The target is bacterial malate synthase.

Target sequence: MLIETLPAVFQMDEILHALRDHIVGLNCGRWDYIFSYIKTLKNYPDRVLPDRQAVTMDKPFLNAYSRLLIKTCHKRGAFAMGGMAAFIPSKDEERNNQVLNKVKADKALEANNGHDGTWIAHPGLADTAMAVFNDILGSRKNQLEVLREQDAPITADQLLAPCDGERTEEGMRANIRVAVQYIEAWISGNGCVPIYGLMEDAATAEISRTSIWQWIHHQKTLSNGKPVTKALFRQMLGEEMKVIASELGEERFSQGRFDDAARLMEQITTSDELIDFLTLPGYRLLA

Starting binder: GFEEFLKKLEKLAEENPKAKFWYDVFKEDLTDEEKEDLGEAIKEIVEAAKNGDEEEKGRVIIKLLKKHGESAIMFWIVMHMFHF

Folding the sequences together gives this model.
Amino acid sequence: MLIETLPAVFQMDEILHALRDHIVGLNCGRWDYIFSYIKTLKNYPDRVLPDRQAVTMDKPFLNAYSRLLIKTCHKRGAFAMGGMAAFIPSKDEERNNQVLNKVKADKALEANNGHDGTWIAHPGLADTAMAVFNDILGSRKNQLEVLREQDAPITADQLLAPCDGERTEEGMRANIRVAVQYIEAWISGNGCVPIYGLMEDAATAEISRTSIWQWIHHQKTLSNGKPVTKALFRQMLGEEMKVIASELGEERFSQGRFDDAARLMEQITTSDELIDFLTLPGYRLLA
Amino acid sequence: GFEEFLKKLEKLAEENPKAKFWYDVFKEDLTDEEKEDLGEAIKEIVEAAKNGDEEEKGRVIIKLLKKHGESAIMFWIVMHMFHF
Repeated sequence: MLIETLPAVFQMDEILHALRDHIVGLNCGRWDYIFSYIKTLKNYPDRVLPDRQAVTMDKPFLNAYSRLLIKTCHKRGAFAMGGMAAFIPSKDEERNNQVLNKVKADKALEANNGHDGTWIAHPGLADTAMAVFNDILGSRKNQLEVLREQDAPITADQLLAPCDGERTEEGMRANIRVAVQYIEAWISGNGCVPIYGLMEDAATAEISRTSIWQWIHHQKTLSNGKPVTKALFRQMLGEEMKVIASELGEERFSQGRFDDAARLMEQITTSDELIDFLTLPGYRLLA
Repeated sequence: GFEEFLKKLEKLAEENPKAKFWYDVFKEDLTDEEKEDLGEAIKEIVEAAKNGDEEEKGRVIIKLLKKHGESAIMFWIVMHMFHF
């Protein structure tokens, strides 16, 4: 039985039902790998990741990781599931359509590599993901026969490869919104949510905050010329809190723990040292 | 060392199919040299953690990746996944 964690149980059940024929296997841990990459290589200026949404399955280090996991899982008759789509729907239909196209492309890469299915954070993506996998798998219910035995051995150079892509103001702002909203949900849940239950869904928040930490630490410049500083981050955090409030409405925003989430986000992102897990300082907010 | 790591993973495997899968991989698919080198890396990582030396943890992991590639990346991910 595959064990997965998601931000919302209701959404998890719908996704598992839609993909139930593919459920016996492992999530590839794509986000865990990206998070580990950042933590281990934090002091290497040429290993600073671009926008989170630019870190796609076609990047050399993720493709190498995906191929290795498929080989490892299928050798043992276990399903190799693709990574969770890092998508939070908005009311802006143009933005949603752009994100859906990126999800389609990413899931096609996963299916073509030999993944048996995928995990979706929001039920609105289930039809899209199923359509992509059904098209590539045809009448097949899985790809367990894809053993990748003829792949060349995967090397450290591949697994540690630099990742090209832009670092944009929009990407930084999206990371702030994602991280704050995931942190708010986590601290509002009950303070007793198992760490494993939140960690796979929290990986997006972990990547978002650690990516911004990297950009500050290595003094990166956004594509629009702005240097990424603690001051710029604090300014953007304040502005994105207003965006979140506008999107959710005053009543919902004031009833949440968004101020606590923003304080935690600031603390862990502007720290001189990279904090290992957001849950360490976040635990104090629950006690 | 490696035996303690494997024992912790075995305990997790009683309730967690992901842990069961990785337990079987580390128990059955590694060479003796890989097990020995992982065991040494685990000792170095534990010592670095006691000293708060995140740079040393990173150096140990990178060294392991350069020598053993595939098994080291799996170990690296499992350490993160289960908070070892």

All structures and binding effects here are computational predictions, with no experimental measurements behind them.

Problem: The binder's Gly69 grazes target Leu159, while its His80 hydrogen-bonds to target Asp32 and rests against Phe35. What follows from changing glycine 69 to serine and histidine 80 to tyrosine?

Solution: The mutant ranks worse and cannot be placed reliably, so the starting design remains the parent. Tyrosine may be too bulky beside Asp32, but serine could also be responsible.

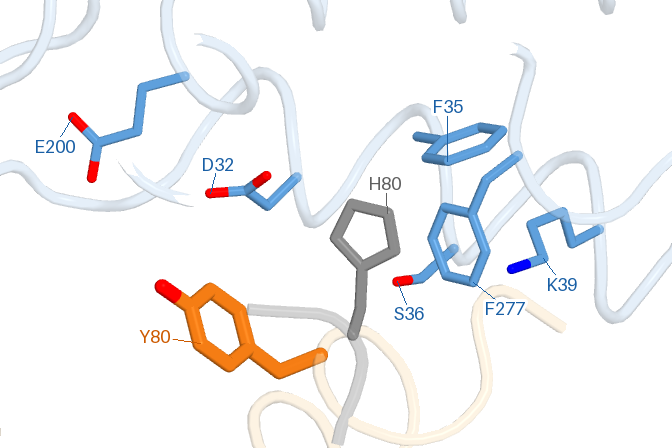
Histidine 80 to tyrosine, overlaid on the parent's pose near target Asp32 and Phe35, with the old side chain gray, the new one orange and target residues blue. The close-ups each come from a single predicted structure, whose polar contacts are dashed; the text follows the consensus of the predictions, so the two can differ.

Problem: Binder Lys66 only brushes target Ala156. How does lysine 66 to arginine fare?

Solution: The calculation disfavors it, and the parent stays. The binding pose becomes uncertain, which so faint a contact does not explain.

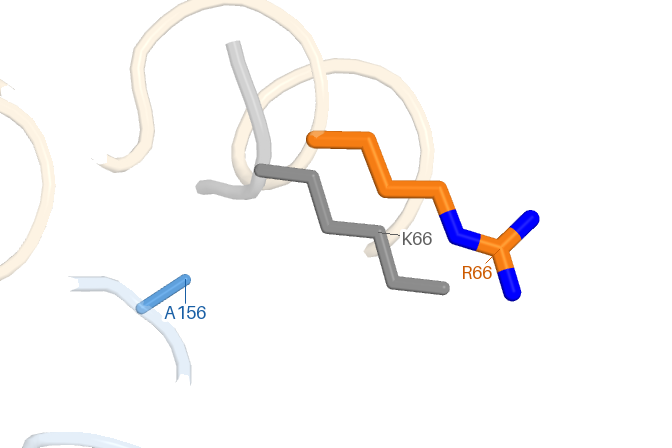
Lysine 66 to arginine, overlaid on the parent's pose beside target Ala156.

Problem: Binder Glu55 and Gly58 skim target Asn43 and Thr40 respectively, and Ile73 lies against target Tyr33 and Leu159. What about glutamate 55 to aspartate, glycine 58 to asparagine and isoleucine 73 to valine?

Solution: This mutant is predicted to improve binding greatly and becomes the parent. In a shifted pose, Asp55 hydrogen-bonds to target Asn43, Asn58 settles against Thr40, and Val73 meets Leu68 and Leu159. Binder Asp24 and His83 each give up an interaction. A closer fit along the target's Thr40 helix may contribute, though no edit is tested alone.

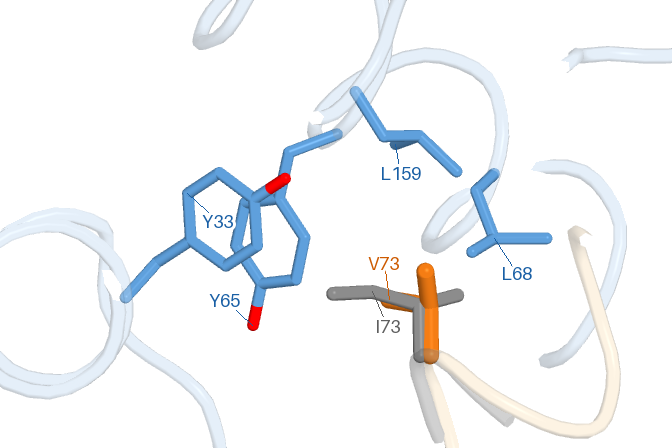
Isoleucine 73 to valine among target Tyr33, Tyr65, Leu68 and Leu159.

Problem: Binder Glu54 sits near the like-charged target Asp276, Ile62 nestles against target Thr40, Leu41 and Tyr44, and Lys66 brushes Ala156. What comes of glutamate 54 to glutamine, isoleucine 62 to alanine and lysine 66 to tyrosine?

Solution: The combination underperforms in silico and is dropped. Gln54 removes the charge repulsion and Tyr66 reaches target Leu160, but Ala62 makes no lasting contact. Lost hydrophobic packing may outweigh those gains.

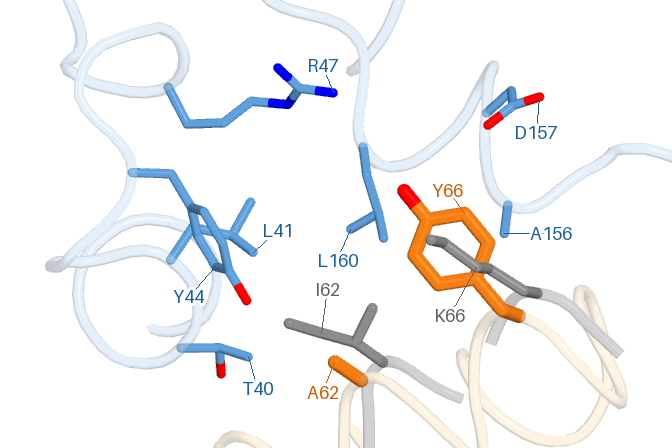
Isoleucine 62 to alanine and lysine 66 to tyrosine, with target Thr40, Leu41, Tyr44, Ala156 and Leu160.

Problem: Binder Glu70 forms a salt bridge with target Lys71, hydrogen-bonds to the Ile154 backbone and touches Leu68. Binder Trp76 covers target Tyr33, Ser36, Tyr37 and Leu160 and hydrogen-bonds to Thr40. How do glutamate 70 to aspartate and tryptophan 76 to phenylalanine perform?

Solution: They are predicted to impair binding severely and are discarded. No dependable pose emerges. Aspartate may be too short to reach glutamate's partners, although the two edits cannot be separated.

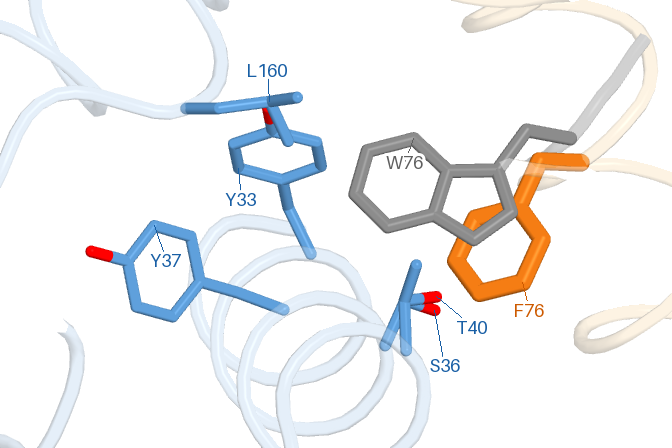
Tryptophan 76 to phenylalanine beside target Tyr33, Ser36, Tyr37 and Thr40.

Problem: Binder Phe21 contacts target Val24, Thr72, Cys73, Arg76 and Ala78, while Ile62 meets Thr40, Leu41 and Tyr44. What happens with phenylalanine 21 to leucine and isoleucine 62 to leucine?

Solution: The pair ranks worse, so the parent holds. Leu62 keeps the same partners, whereas Leu21 retains only target Arg76. This suggests that leucine cannot fill the space the ring occupied.

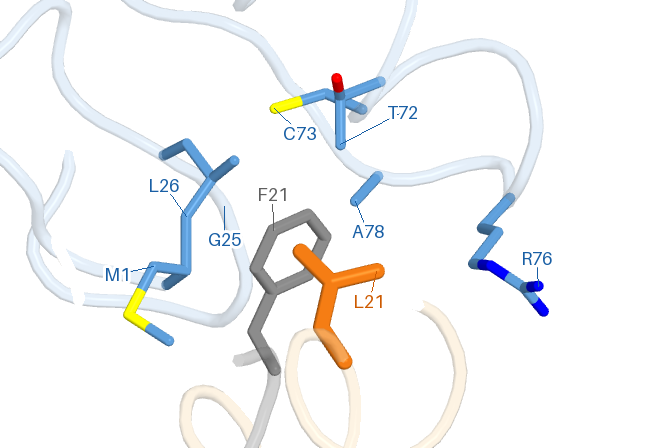
Phenylalanine 21 to leucine near target Thr72, Cys73, Arg76 and Ala78.

Problem: Binder Lys18 grazes target Leu26 and Asn27, and both Trp22 and Met74 lean on target Thr72. What is the effect of lysine 18 to serine, tryptophan 22 to glutamine and methionine 74 to threonine?

Solution: The calculation strongly disfavors this mutant, and it is set aside. The binder moves: Ser18 hydrogen-bonds to the backbone of target Ile23 and Val24, Gln22 meets Ile23, and Thr74 loses contact. Binder Glu70 also loses its salt bridge and hydrogen bond, plausibly a costly consequence of the move.

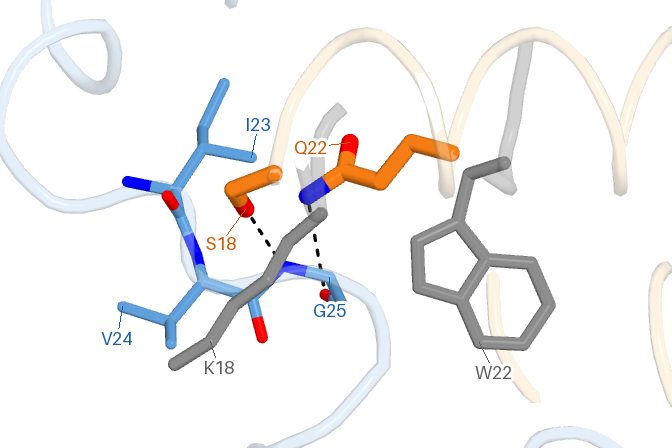
Lysine 18 to serine and tryptophan 22 to glutamine near target Ile23, Val24 and Gly25, with the old binder overlaid on the new pose.

Problem: Binder Phe21 occupies the pocket around target Thr72, Cys73, Arg76 and Ala78. How does phenylalanine 21 to valine do alone?

Solution: The edit is predicted to be harmful and is not kept. Val21 touches only target Leu26, while binder Asp24 and Glu28 gain contacts with Arg76. These apparently cannot compensate for vacating the pocket.

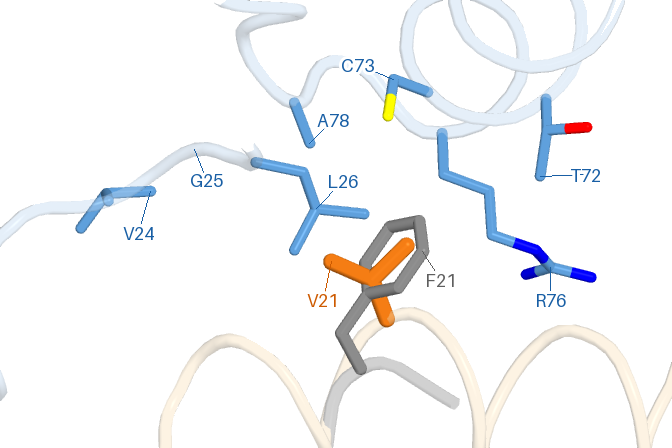
Phenylalanine 21 to valine near target Leu26, Thr72, Cys73 and Ala78.

Problem: Binder Phe21 sits in that pocket, Glu28 pairs with target Arg76, and Val73 contacts target Leu68 and Leu159. What results from phenylalanine 21 to methionine, glutamate 28 to leucine and valine 73 to threonine?

Solution: The mutant ranks far worse, with no trustworthy pose, and the parent stands. It removes a ring, eliminates a salt bridge and puts a hydroxyl among leucines; any of these could contribute.

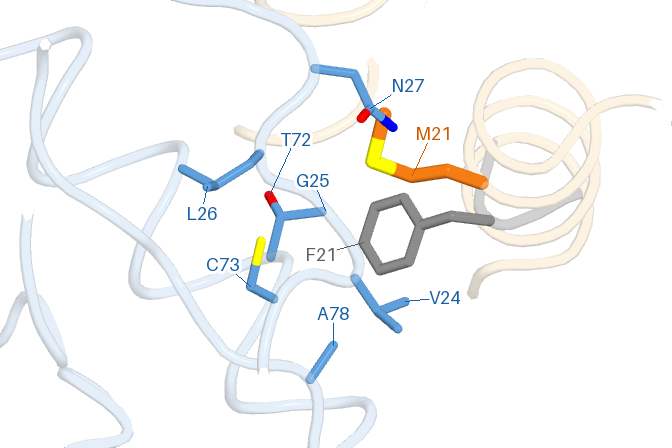
Phenylalanine 21 to methionine, overlaid on the parent's pose near target Leu26, Thr72, Cys73 and Ala78.

Problem: Binder Met74 touches target Thr72, and Trp76 spreads over target Tyr33, Ser36, Tyr37, Thr40 and Leu160. What about methionine 74 to lysine and tryptophan 76 to methionine?

Solution: This mutant outperforms the parent in silico and replaces it. Lys74 still meets target Thr72, while Met76 keeps just Ser36 and Thr40. Binder Val73 now reaches target Tyr65, and His80 trades a hydrogen bond with Ser36 for one with Asp32. Flexible methionine may let the helix settle differently, but the contacts do not clearly explain the gain or assign it to either edit.

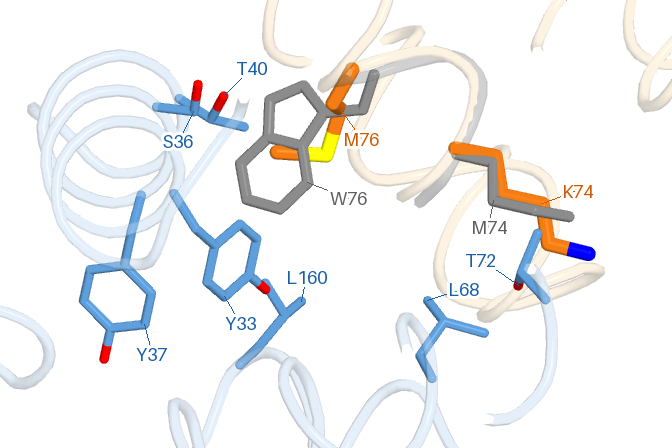
Tryptophan 76 to methionine and methionine 74 to lysine, with target Tyr33, Ser36, Thr40 and Thr72.

Problem: Binder Lys18 makes glancing contact with target Asn27. What does lysine 18 to glutamate do?

Solution: The charge reversal is predicted to be harmless, with no clear gain, so the parent stays. Glu18 rests on target Leu26 and forms no salt bridge, suggesting that charge matters little here.

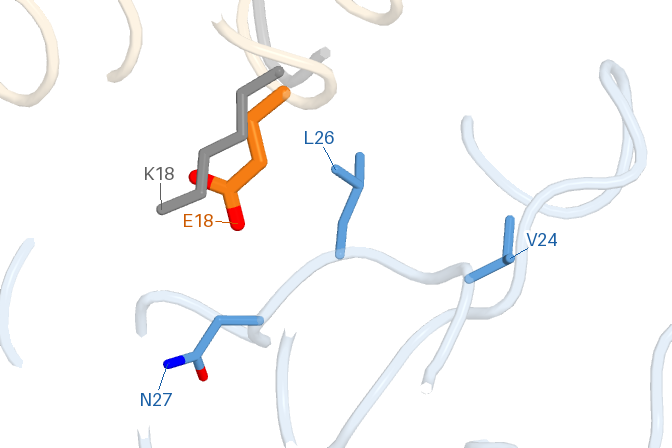
Lysine 18 to glutamate beside target Val24, Leu26 and Asn27.

Problem: Binder Lys18 skims target Asn27, and Phe21 contacts target Leu26, Thr72, Cys73, Arg76 and Ala78. How do lysine 18 to histidine and phenylalanine 21 to leucine fare?

Solution: Together they are predicted to impair binding and are dropped. His18 hydrogen-bonds to the backbone of target Gly25 and touches Leu26, but Leu21 holds only Arg76 and Ala78. An underfilled pocket is again the likely cost.

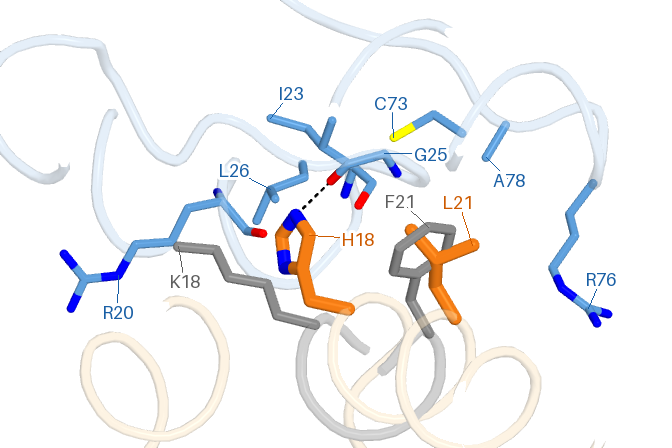
Phenylalanine 21 to leucine and lysine 18 to histidine, with target Gly25, Leu26, Arg76 and Ala78.

Problem: Binder Gly69, at the start of a helix, lightly touches target Leu159. What follows from glycine 69 to proline?

Solution: The calculation favors this mutant, making it the parent. Pro69 fits against target Thr155 and Ala156, although binder Glu70 loses its hydrogen bond to the Ile154 backbone. Proline is well tolerated in a helix's first turn, and its ring probably supplies rigidity and nonpolar contact that glycine and serine lack.

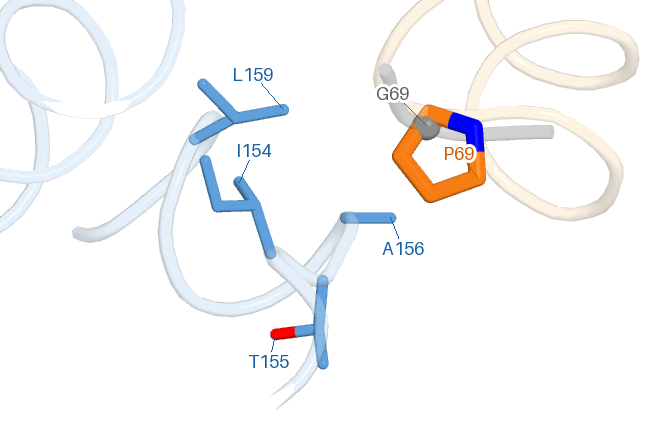
Glycine 69 to proline near target Ile154, Thr155, Ala156 and Leu159.

Problem: Binder Asp24 just reaches target Arg76. What happens with aspartate 24 to glycine?

Solution: The ranking hardly moves, and the parent is retained. Gly24 hydrogen-bonds to target Arg76 through its backbone, so the aspartate side chain appears dispensable.

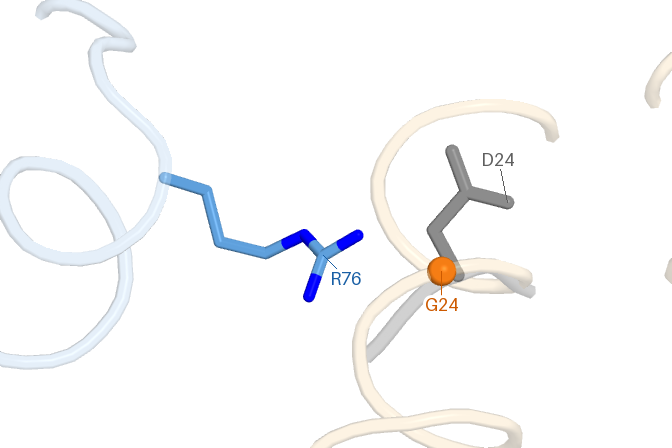
Aspartate 24 to glycine beside target Arg76.

Problem: Binder Met81 has no persistent contact with the target. How does methionine 81 to arginine perform?

Solution: It is predicted to leave binding essentially unchanged and is not adopted. Arg81 forms a salt bridge with target Asp32 and hydrogen-bonds to the Asn27 backbone. Binder Val73 and Ile77 lose contact with target Tyr33, which may offset those additions.

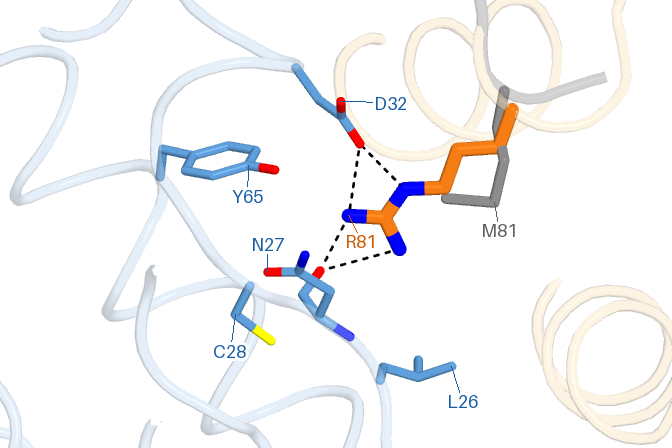
Methionine 81 to arginine near target Asn27, Asp32 and Tyr65.

Problem: In the parent carrying Pro69, binder Lys18 brushes target Leu26 and Asn27. What does lysine 18 to glutamate do here?

Solution: It ranks level with the parent, which stays. Glu18 again lies on target Leu26, while binder Asp29 loses its salt bridge to Lys75. Position 18 still seems indifferent to the sign of its charge.

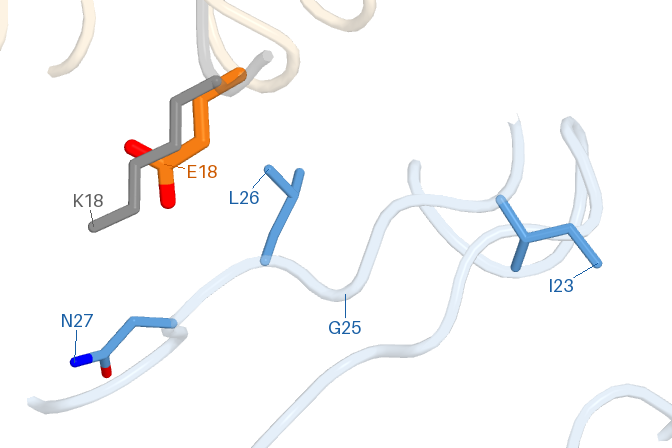
Lysine 18 to glutamate beside target Gly25, Leu26 and Asn27.

Problem: Binder Trp22 leans on target Thr72. What comes of tryptophan 22 to phenylalanine?

Solution: The calculation finds little difference, so tryptophan remains. Phe22 contacts target Leu26 and Cys28 instead, suggesting that either aromatic ring can find a workable surface here.

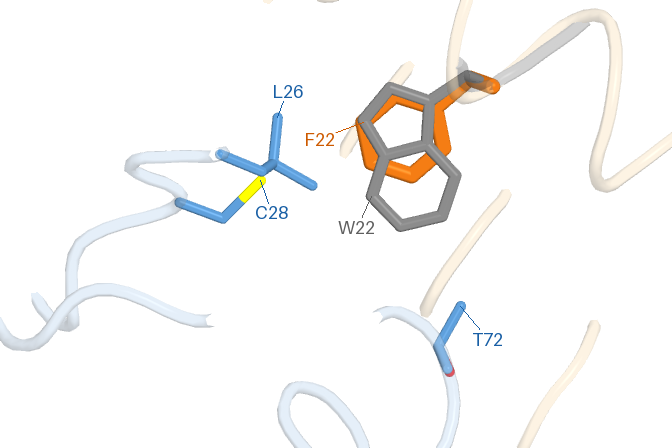
Tryptophan 22 to phenylalanine with target Leu26, Cys28 and Thr72.

The best design overall carries Asp55, Asn58, Pro69, Val73, Lys74 and Met76. It ranks far better than the start, and its interface is predicted with confidence.

Final binder: GFEEFLKKLEKLAEENPKAKFWYDVFKEDLTDEEKEDLGEAIKEIVEAAKNGDEDEKNRVIIKLLKKHPESAVKFMIVMHMFHF

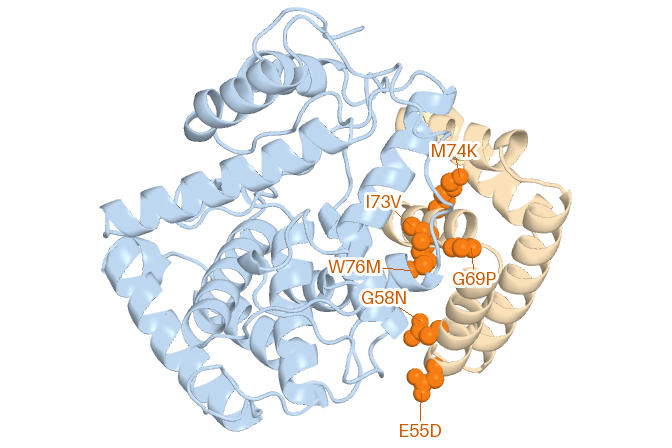
The whole final complex, with the target pale blue, the binder pale orange and side chains that differ from the start as orange spheres.

For this target, the predictions favor an aromatic ring at binder position 21, filling the pocket of target Leu26, Thr72, Cys73, Arg76 and Ala78. They favor proline at 69 against target Thr155 and Ala156. The best model also places hydrophobic Ile62 against target Thr40, Leu41 and Tyr44, and Val73 and Ile77 against target Tyr33 and Tyr65.

Around this core, the favored designs keep acidic binder residues facing basic target ones: Glu28 with Arg76, Asp29 with Lys75 and Arg76, and Glu70 with Lys71. They also keep binder His80 beside target Asp32. The binder's short polar Asp55 and Asn58 with Val73, and its flexible Lys74 with Met76, are supported as groups.

The calculations argue most consistently against replacing binder Phe21 with an aliphatic residue, and also disfavor arginine at 66. Shrinking Ile62, shortening Glu70, removing the charge of Glu28 and making Val73 polar are suspect, though each is tested only in combination. The single edits tried at binder positions 18, 22, 24 and 81 change little, a reminder that an added contact need not improve predicted binding.